# Nanobody variants against a Nocardiaceae cupin

On this cupin domain-containing protein from Nocardiaceae, the nanobody covered a surface formed by strands near the N-terminus, a loop leading into a helix, and the C-terminal tip. Every structure here, like every gain, loss or tie, was estimated by computer rather than measured.

Target sequence: MHTISAHQLPIVLQDGEFELRMREEGDMIVNFVKMPAGANFVEPFSHLDGGRCQCPHYGYVLKGRIYTDSEAGRQTYNAGDVFYWAPGHVPGAIDDSEYVDFAPKAEFLELIDGVRKAMGG

Starting nanobody: QVQLVESGGGLVQPGGSLRLSCAASGFTISKYEMIWVRQAPGKGPEWIAYINFYGAIIRDDSTKGRFTISRDNAKNTLYLQMTSLKPEDTALYYCARRVLLQPGSSYRGPGTQVTVSS

Co-folded model of the target and the binder:
């Protein structure tokens, strides 16, 4: 039994004030995300089929307001919300936001490799 | 307020060298993708080199080995070291920051002129 604290993890993706820290934990990835107001993943996901992430996420909003766009439209999540993002989503931030999420390791690592390449990394 | 100020351009003979500087203020360059772009008279802009969170990526194969991008995070300054300069390198050179997740937050400087002639 142990804890995972965001401040002890290195930033693995950065784009301006956006920061992603992640930790592999068994078959899952734990992600700590800092997402500035107005940021979204439209451009980083543009190479994906349909421009949408197919990796499911469970998470919790620590601060601010975030959203997902999907075929079903936009859904907004506030600080204090637990969320589930089904396959076919594009996340973004309304306010300066922070959240933690949990995703299947294999699917998420494949996704993030594509995002790193889109960001020149 | 975000600013980028380029310097180090000028007139140089073919085969010469120049080091361009791009001093940034109002933001931390190591958090952003930083780019050198050039634009020759009558031509569109040409990406020549960029450096991101992970390190340098050289885009134009014809300038490979002649142009080296680097940064000094303590001075918040981006550099382009140019060697073996040719007349076709004559252009306005400017630096830019690019924010992929927030495209409206991208910004470029006014540039510094590089002229390569005898």
């Amino acid at each position: 039994m142990h804890t995972i604290s965001a401040h002890q993890l290195p930033i693995v993706l950065q784009d301006g004030e956006f920061e992603l820290r992640m930790r592999e934990e068994g078959d899952m990835i734990v992600n700590f995300v800092k997402m500035p107001a107005g940021a979204n993943f439209v451009e980083p996901f543009s190479h994906l089929d349909g421009g949408r992430c197919q990796c499911p996420h469970y998470g919790y909003v620590l601060k601010g307001r975030i959203y997902t766009d999907s075929e079903a439209g936009r859904q907004t999540y506030n600080a204090g919300d637990v969320f589930y993002w089904a396959p076919g989503h594009v996340p973004g931030a309304i306010d300066d936001s922070e959240y933690v999420d949990f995703a299947p390791k294999a699917e998420f690592l494949e996704l993030i490799d594509g995002v790193r390449k889109a960001m020149g990394g | 307020q975000v600013q980028l100020v380029e310097s180090g351009g000028g007139l140089v003979q073919p085969g010469g060298s120049l080091r361009l500087s791009c001093a940034a203020s109002g933001f931390t360059i190591s958090k952003y993708e930083m780019i050198w772009v050039r634009q020759a008279p009558g031509k569109g802009p040409e990406w020549i080199a960029y450096i991101n969170f992970y390190g340098a990526i050289i885009r134009d194969d014809s300038t490979k080995g002649r142009f080296t991008i680097s940064r000094d995070n303590a001075k918040n300054t981006l550099y382009l070291q140019m060697t073996s300069l040719k007349p076709e390198d004559t252009a306005l050179y400017y630096c830019a920051r690019r924010v992929l997740l927030q495209p409206g937050s991208s910004y470029r400087g006014p540039g510094t002129q590089v002229t390569v002639s005898s």

The binder's CDR1 loop lay against target Gln14, Gly16 and Glu17, while CDR2 reached from target Val12 to Gly121. CDR3 formed backbone hydrogen bonds with target Asp15 and Asn40, beside a hydrophobic pocket. All changes below were made in the binder.

## Leucine in place of Glu33

Glu33 in CDR1 only grazed target Met119. With leucine there, the modelled interaction got much stronger, and the change was kept. Leucine lightly touched target Met119 and Gly120, while binder Phe53 gained contact with target Val12 and binder Pro103 with target Glu43. Removing a charge beside a nonpolar surface may have mattered more than leucine's own contacts.

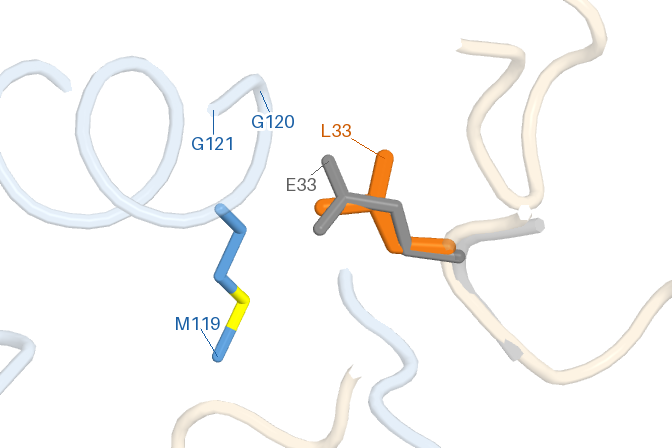
Leucine (orange) in place of Glu33 (gray), near target Met119 and Gly120 (blue). The close-ups each come from a single predicted structure, whose polar contacts are dashed; some don't hold up in repeat predictions, and the text doesn't count them.

## Threonine in place of Tyr32, glutamine in place of Phe53

Tyr32 rested on target Gly16, and Phe53 on target Val12, Leu13 and Gln14. Substituting threonine and glutamine, respectively, was expected to hurt. Glutamine hydrogen-bonded to target Asp15 and the Gln14 backbone, but threonine hardly reached Gly16, and binder Lys31 lost its salt bridge to target Glu17. The new polar contacts apparently could not make up for two aromatic rings.

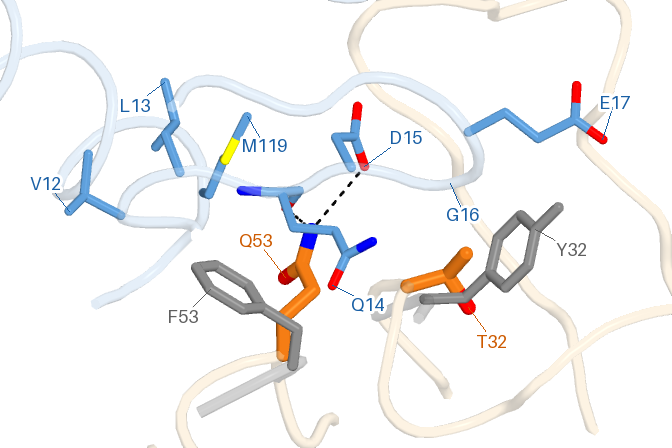
Threonine and glutamine in place of Tyr32 and Phe53, along target Val12 to Glu17.

## Phenylalanine in place of Tyr32

This mutant removed just the hydroxyl from the ring covering target Gly16. The modelled interaction got weaker. Phenylalanine still covered Gly16, and although binder Pro103 left target Glu43, the contacts offered no clear explanation.

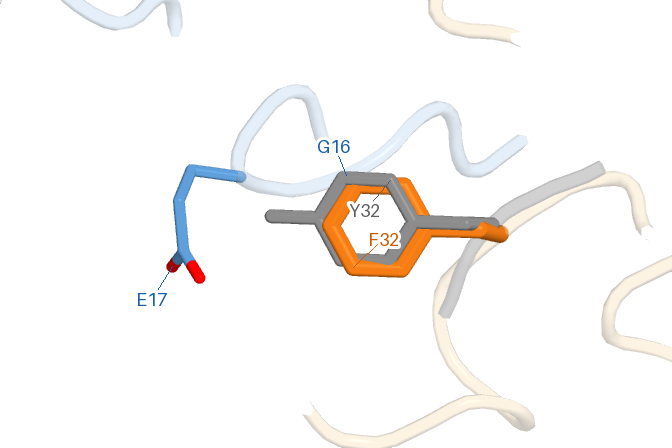
Phenylalanine in place of Tyr32, beside target Gly16 and Glu17.

## Phenylalanine in place of Tyr54

In CDR2, Tyr54 hydrogen-bonded to the backbone of target Val12. Phenylalanine here weakened the modelled interaction. Its ring touched Val12 without that bond, and binder Lys31 lost packing against target Gly16; either loss could have contributed.

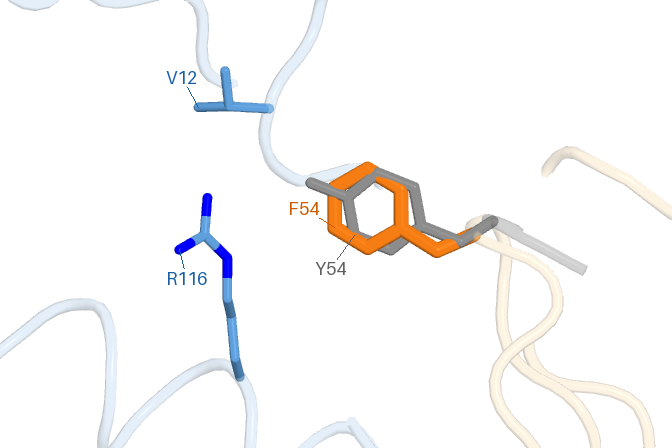
Phenylalanine in place of Tyr54, near target Val12 and Arg116.

## Glutamate in place of Leu101

Leu101 in CDR3 filled the pocket lined by target Asp15, Phe18, Ala39, Phe41 and Pro44. Glutamate was expected to hurt badly. No reliable binding arrangement emerged, plausibly because burying a negative charge among hydrophobic groups, next to an aspartate, is costly.

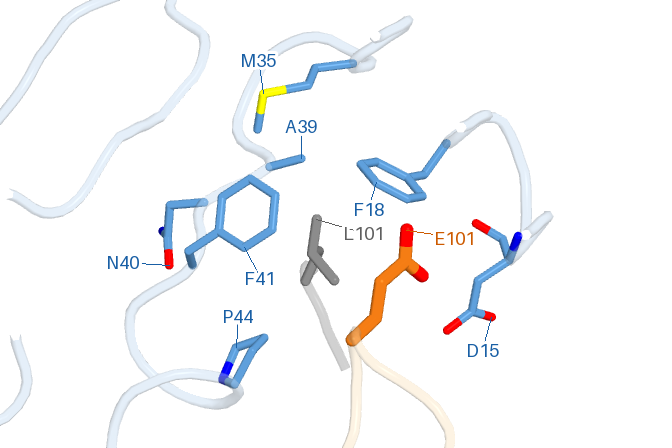
Glutamate in place of Leu101, with target Asp15, Phe18 and Phe41.

## Isoleucine in place of Leu101

Leucine's isomer went into the same pocket, where the backbone of Leu101 bonded to target Asp15 and Asn40. The result was a weaker modelled interaction. Isoleucine preserved those bonds and the pocket contacts, but binder Phe53 lost target Val12 and binder Pro103 lost target Glu43. Branching nearer the backbone may have shifted the fit.

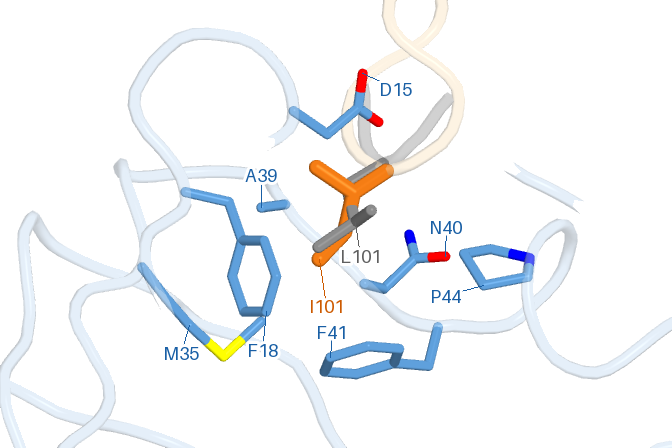
Isoleucine in place of Leu101, among target Phe18, Asn40 and Phe41.

## Lysine in place of Tyr32

A flexible, charged lysine replaced the ring over target Gly16. The modelled interaction became far weaker, and the binder could not be placed with confidence. Glycine leaves the target's backbone exposed, which probably suited a flat ring better.

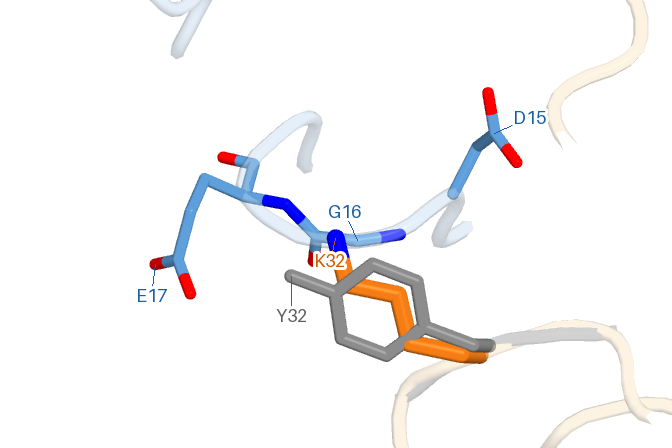
Lysine in place of Tyr32, overlaid on the earlier design's pose near target Gly16 and Glu17.

## Isoleucine in place of Phe53

Phe53 lay along the target strand from Val12 to Gln14. Exchanging it for isoleucine was expected to hurt greatly. The complex's geometry was uncertain, but the outcome suggested that the strand needed a broad ring as well as hydrophobicity.

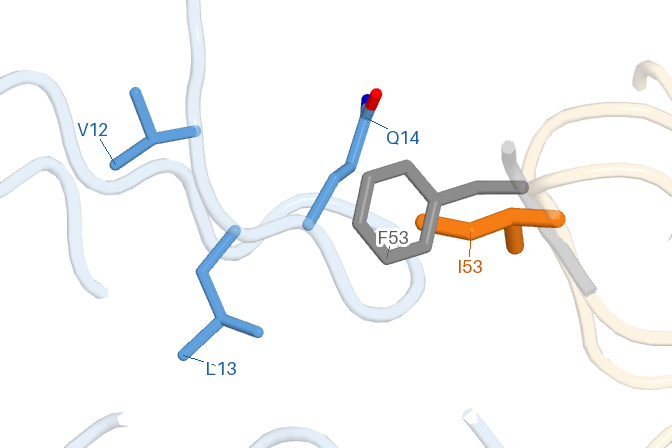
Isoleucine in place of Phe53, with target Val12, Leu13 and Gln14.

## Valine in place of Ile58

Ile58 in CDR2 just brushed target Gly120. Shortening it to valine left the modelled interaction about the same, and the change was not kept. Valine made no lasting target contact, so the original touch was probably worth little.

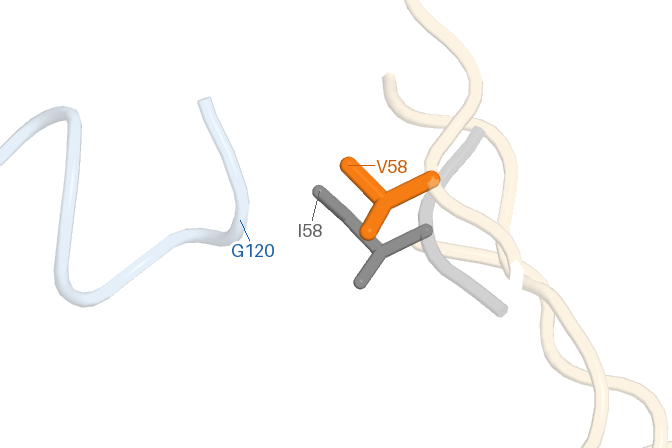
Valine in place of Ile58, near target Gly120.

## Glutamine in place of Tyr50, asparagine in place of Leu101

Tyr50 in CDR2 leaned on target Gly120, while Leu101 occupied the pocket. With glutamine and asparagine in their places, the modelled interaction got much weaker. No dependable pose was found. A polar amide in the hydrophobic pocket was a likely cause, though neither change was tested alone.

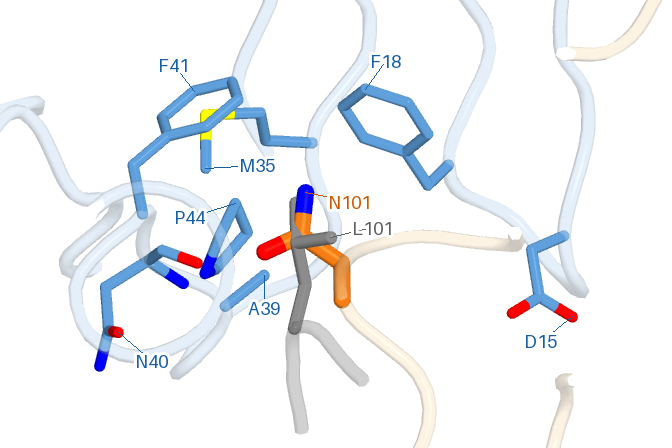
Asparagine in place of Leu101, with target Phe18, Phe41 and Pro44.

## Phenylalanine in place of Leu100

Leu100 in CDR3 touched target Glu43, Pro44, Ala118 and Met119, and its backbone bonded to target Asp15. Phenylalanine was expected to help greatly, and it joined Leu33 in the best design so far. The backbone bond remained, packing centred on Asp15 and Met119, and binder Leu101 gained packing against target Asn40. The ring may have fitted Met119 more snugly, despite having fewer neighbours.

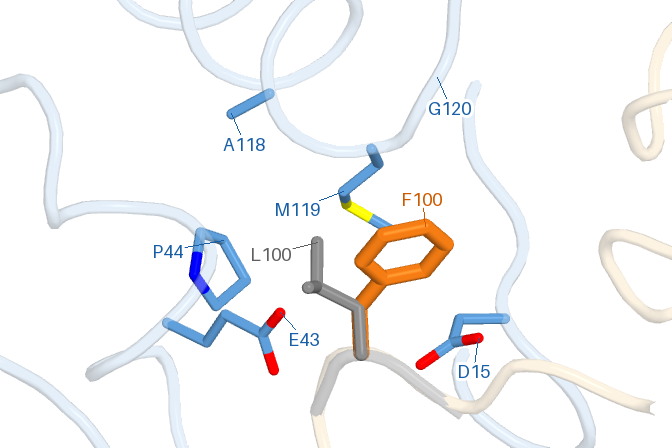
Phenylalanine in place of Leu100, with target Asp15, Glu43 and Met119.

## Asparagine in place of Tyr54, serine in place of Val99

Tyr54 now hydrogen-bonded to target Arg116 and the Val12 backbone, while Val99 in CDR3 skimmed target Asp15 and Glu43. Together, asparagine and serine strengthened the modelled interaction, and both were carried forward. Ser99 hydrogen-bonded to Asp15, whereas Asn54 had no stable target partner and binder Asn52 lost its bond to target Gly120. Serine's bond may have outweighed the losses, but the two effects could not be separated.

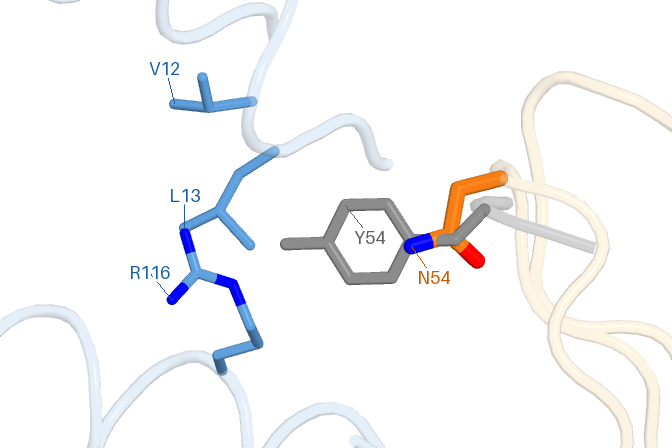
Asparagine in place of Tyr54, near target Val12 and Arg116.

## Threonine in place of Phe100, valine in place of Leu101

Phe100 pressed against target Met119, and Leu101 spanned the pocket. Shrinking them to threonine and valine was expected to hurt. Their backbone bonds survived, and threonine touched target Glu43 and Met119, but valine no longer reached target Phe41, Pro44 or Met119. The smaller pair probably left the site underfilled.

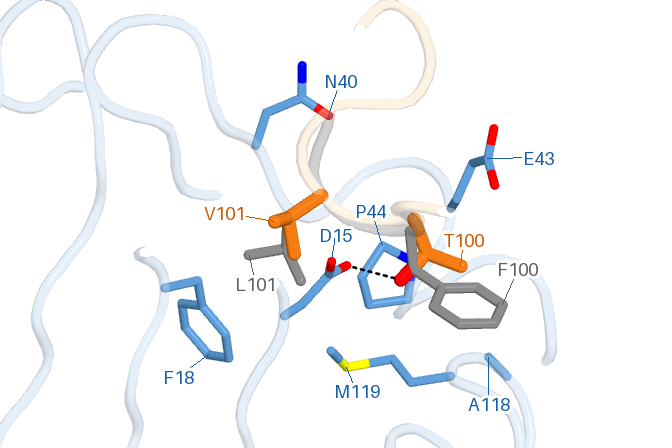
Threonine and valine in place of Phe100 and Leu101, with target Asp15, Phe18 and Met119.

## Leucine in place of Phe100

This mutant returned the residue on target Met119 to leucine. Against the best design so far, the modelled interaction got weaker. Leucine regained target Glu43 and Pro44, but binder Arg98 lost a salt bridge to Glu43, and binder Tyr50 its bond to target Gly120. Phenylalanine perhaps helped position the surrounding interface.

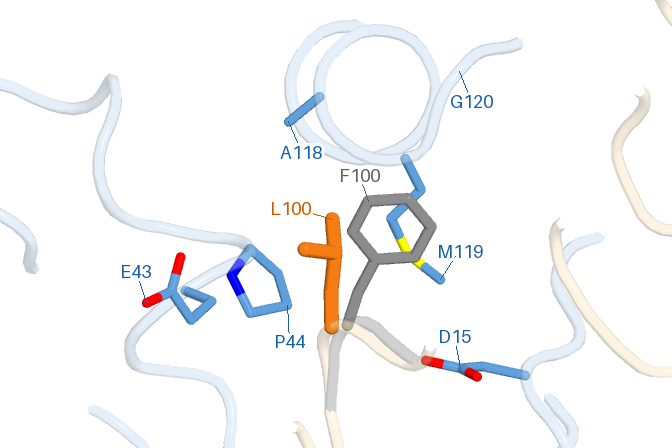
Leucine in place of Phe100, with target Glu43, Pro44 and Met119.

## Serine in place of Tyr50

Tyr50 both touched target Gly120 and hydrogen-bonded to its backbone. Serine was expected to make little difference, and tyrosine stayed. Ser50 lost steady contact, but binder Asn52 bonded to the backbones of target Met119 and Gly120, and binder Ile58 settled against Gly120, apparently compensating.

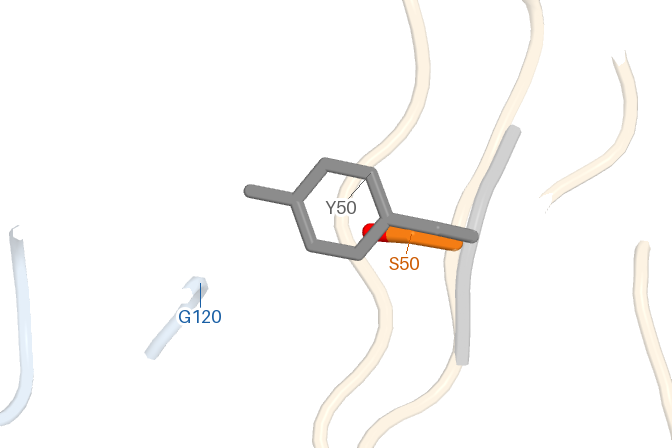
Serine in place of Tyr50, near target Gly120.

## Leucine in place of Tyr50

The same tyrosine on target Gly120 was changed to leucine, and the modelled interaction weakened. Leucine scarcely met Gly120, binder Leu101 lost packing against target Ala39 and Asn40, and binder Gln102 moved its hydrogen bond from target Ala37 to Asp15. Unlike serine, leucine brought no new bonds from binder Asn52, which may explain the difference.

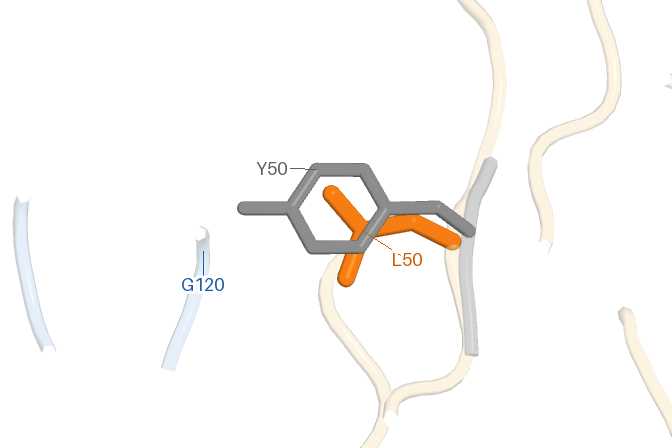
Leucine in place of Tyr50, near target Gly120.

## Leu33, Asn54, Ser99 and Phe100 together

The best design overall carried leucine in place of Glu33, asparagine in place of Tyr54, serine in place of Val99 and phenylalanine in place of Leu100. Its modelled interaction was much stronger than the starting nanobody's, and its interface was confidently predicted.

Final nanobody: QVQLVESGGGLVQPGGSLRLSCAASGFTISKYLMIWVRQAPGKGPEWIAYINFNGAIIRDDSTKGRFTISRDNAKNTLYLQMTSLKPEDTALYYCARRSFLQPGSSYRGPGTQVTVSS

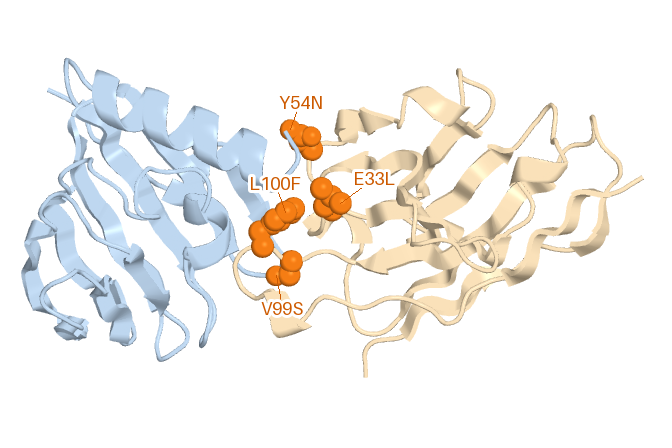
The final complex, with the target pale blue, the binder pale orange and the changed side chains as orange spheres.

## What this target wanted from a binder

The predictions favored a CDR3 held by backbone bonds to target Asp15 and Asn40, with binder Phe100 against target Met119 and binder Leu101 filling the pocket at target Phe18 and Phe41. Along the target's N-terminal strand and turn, they preferred the binder's aromatic Phe53 and Tyr32, the latter with its hydroxyl intact.

Elsewhere in the binder, they favored leucine over glutamate at 33, and serine at 99 paired with asparagine at 54. Valine at 58 and serine at 50 were tolerated, whereas leucine at 50 and phenylalanine at 54 were expected to hurt. Above all, the predictions argued against charge, and probably polarity, at 101, and against giving up the rings at 32 and 53.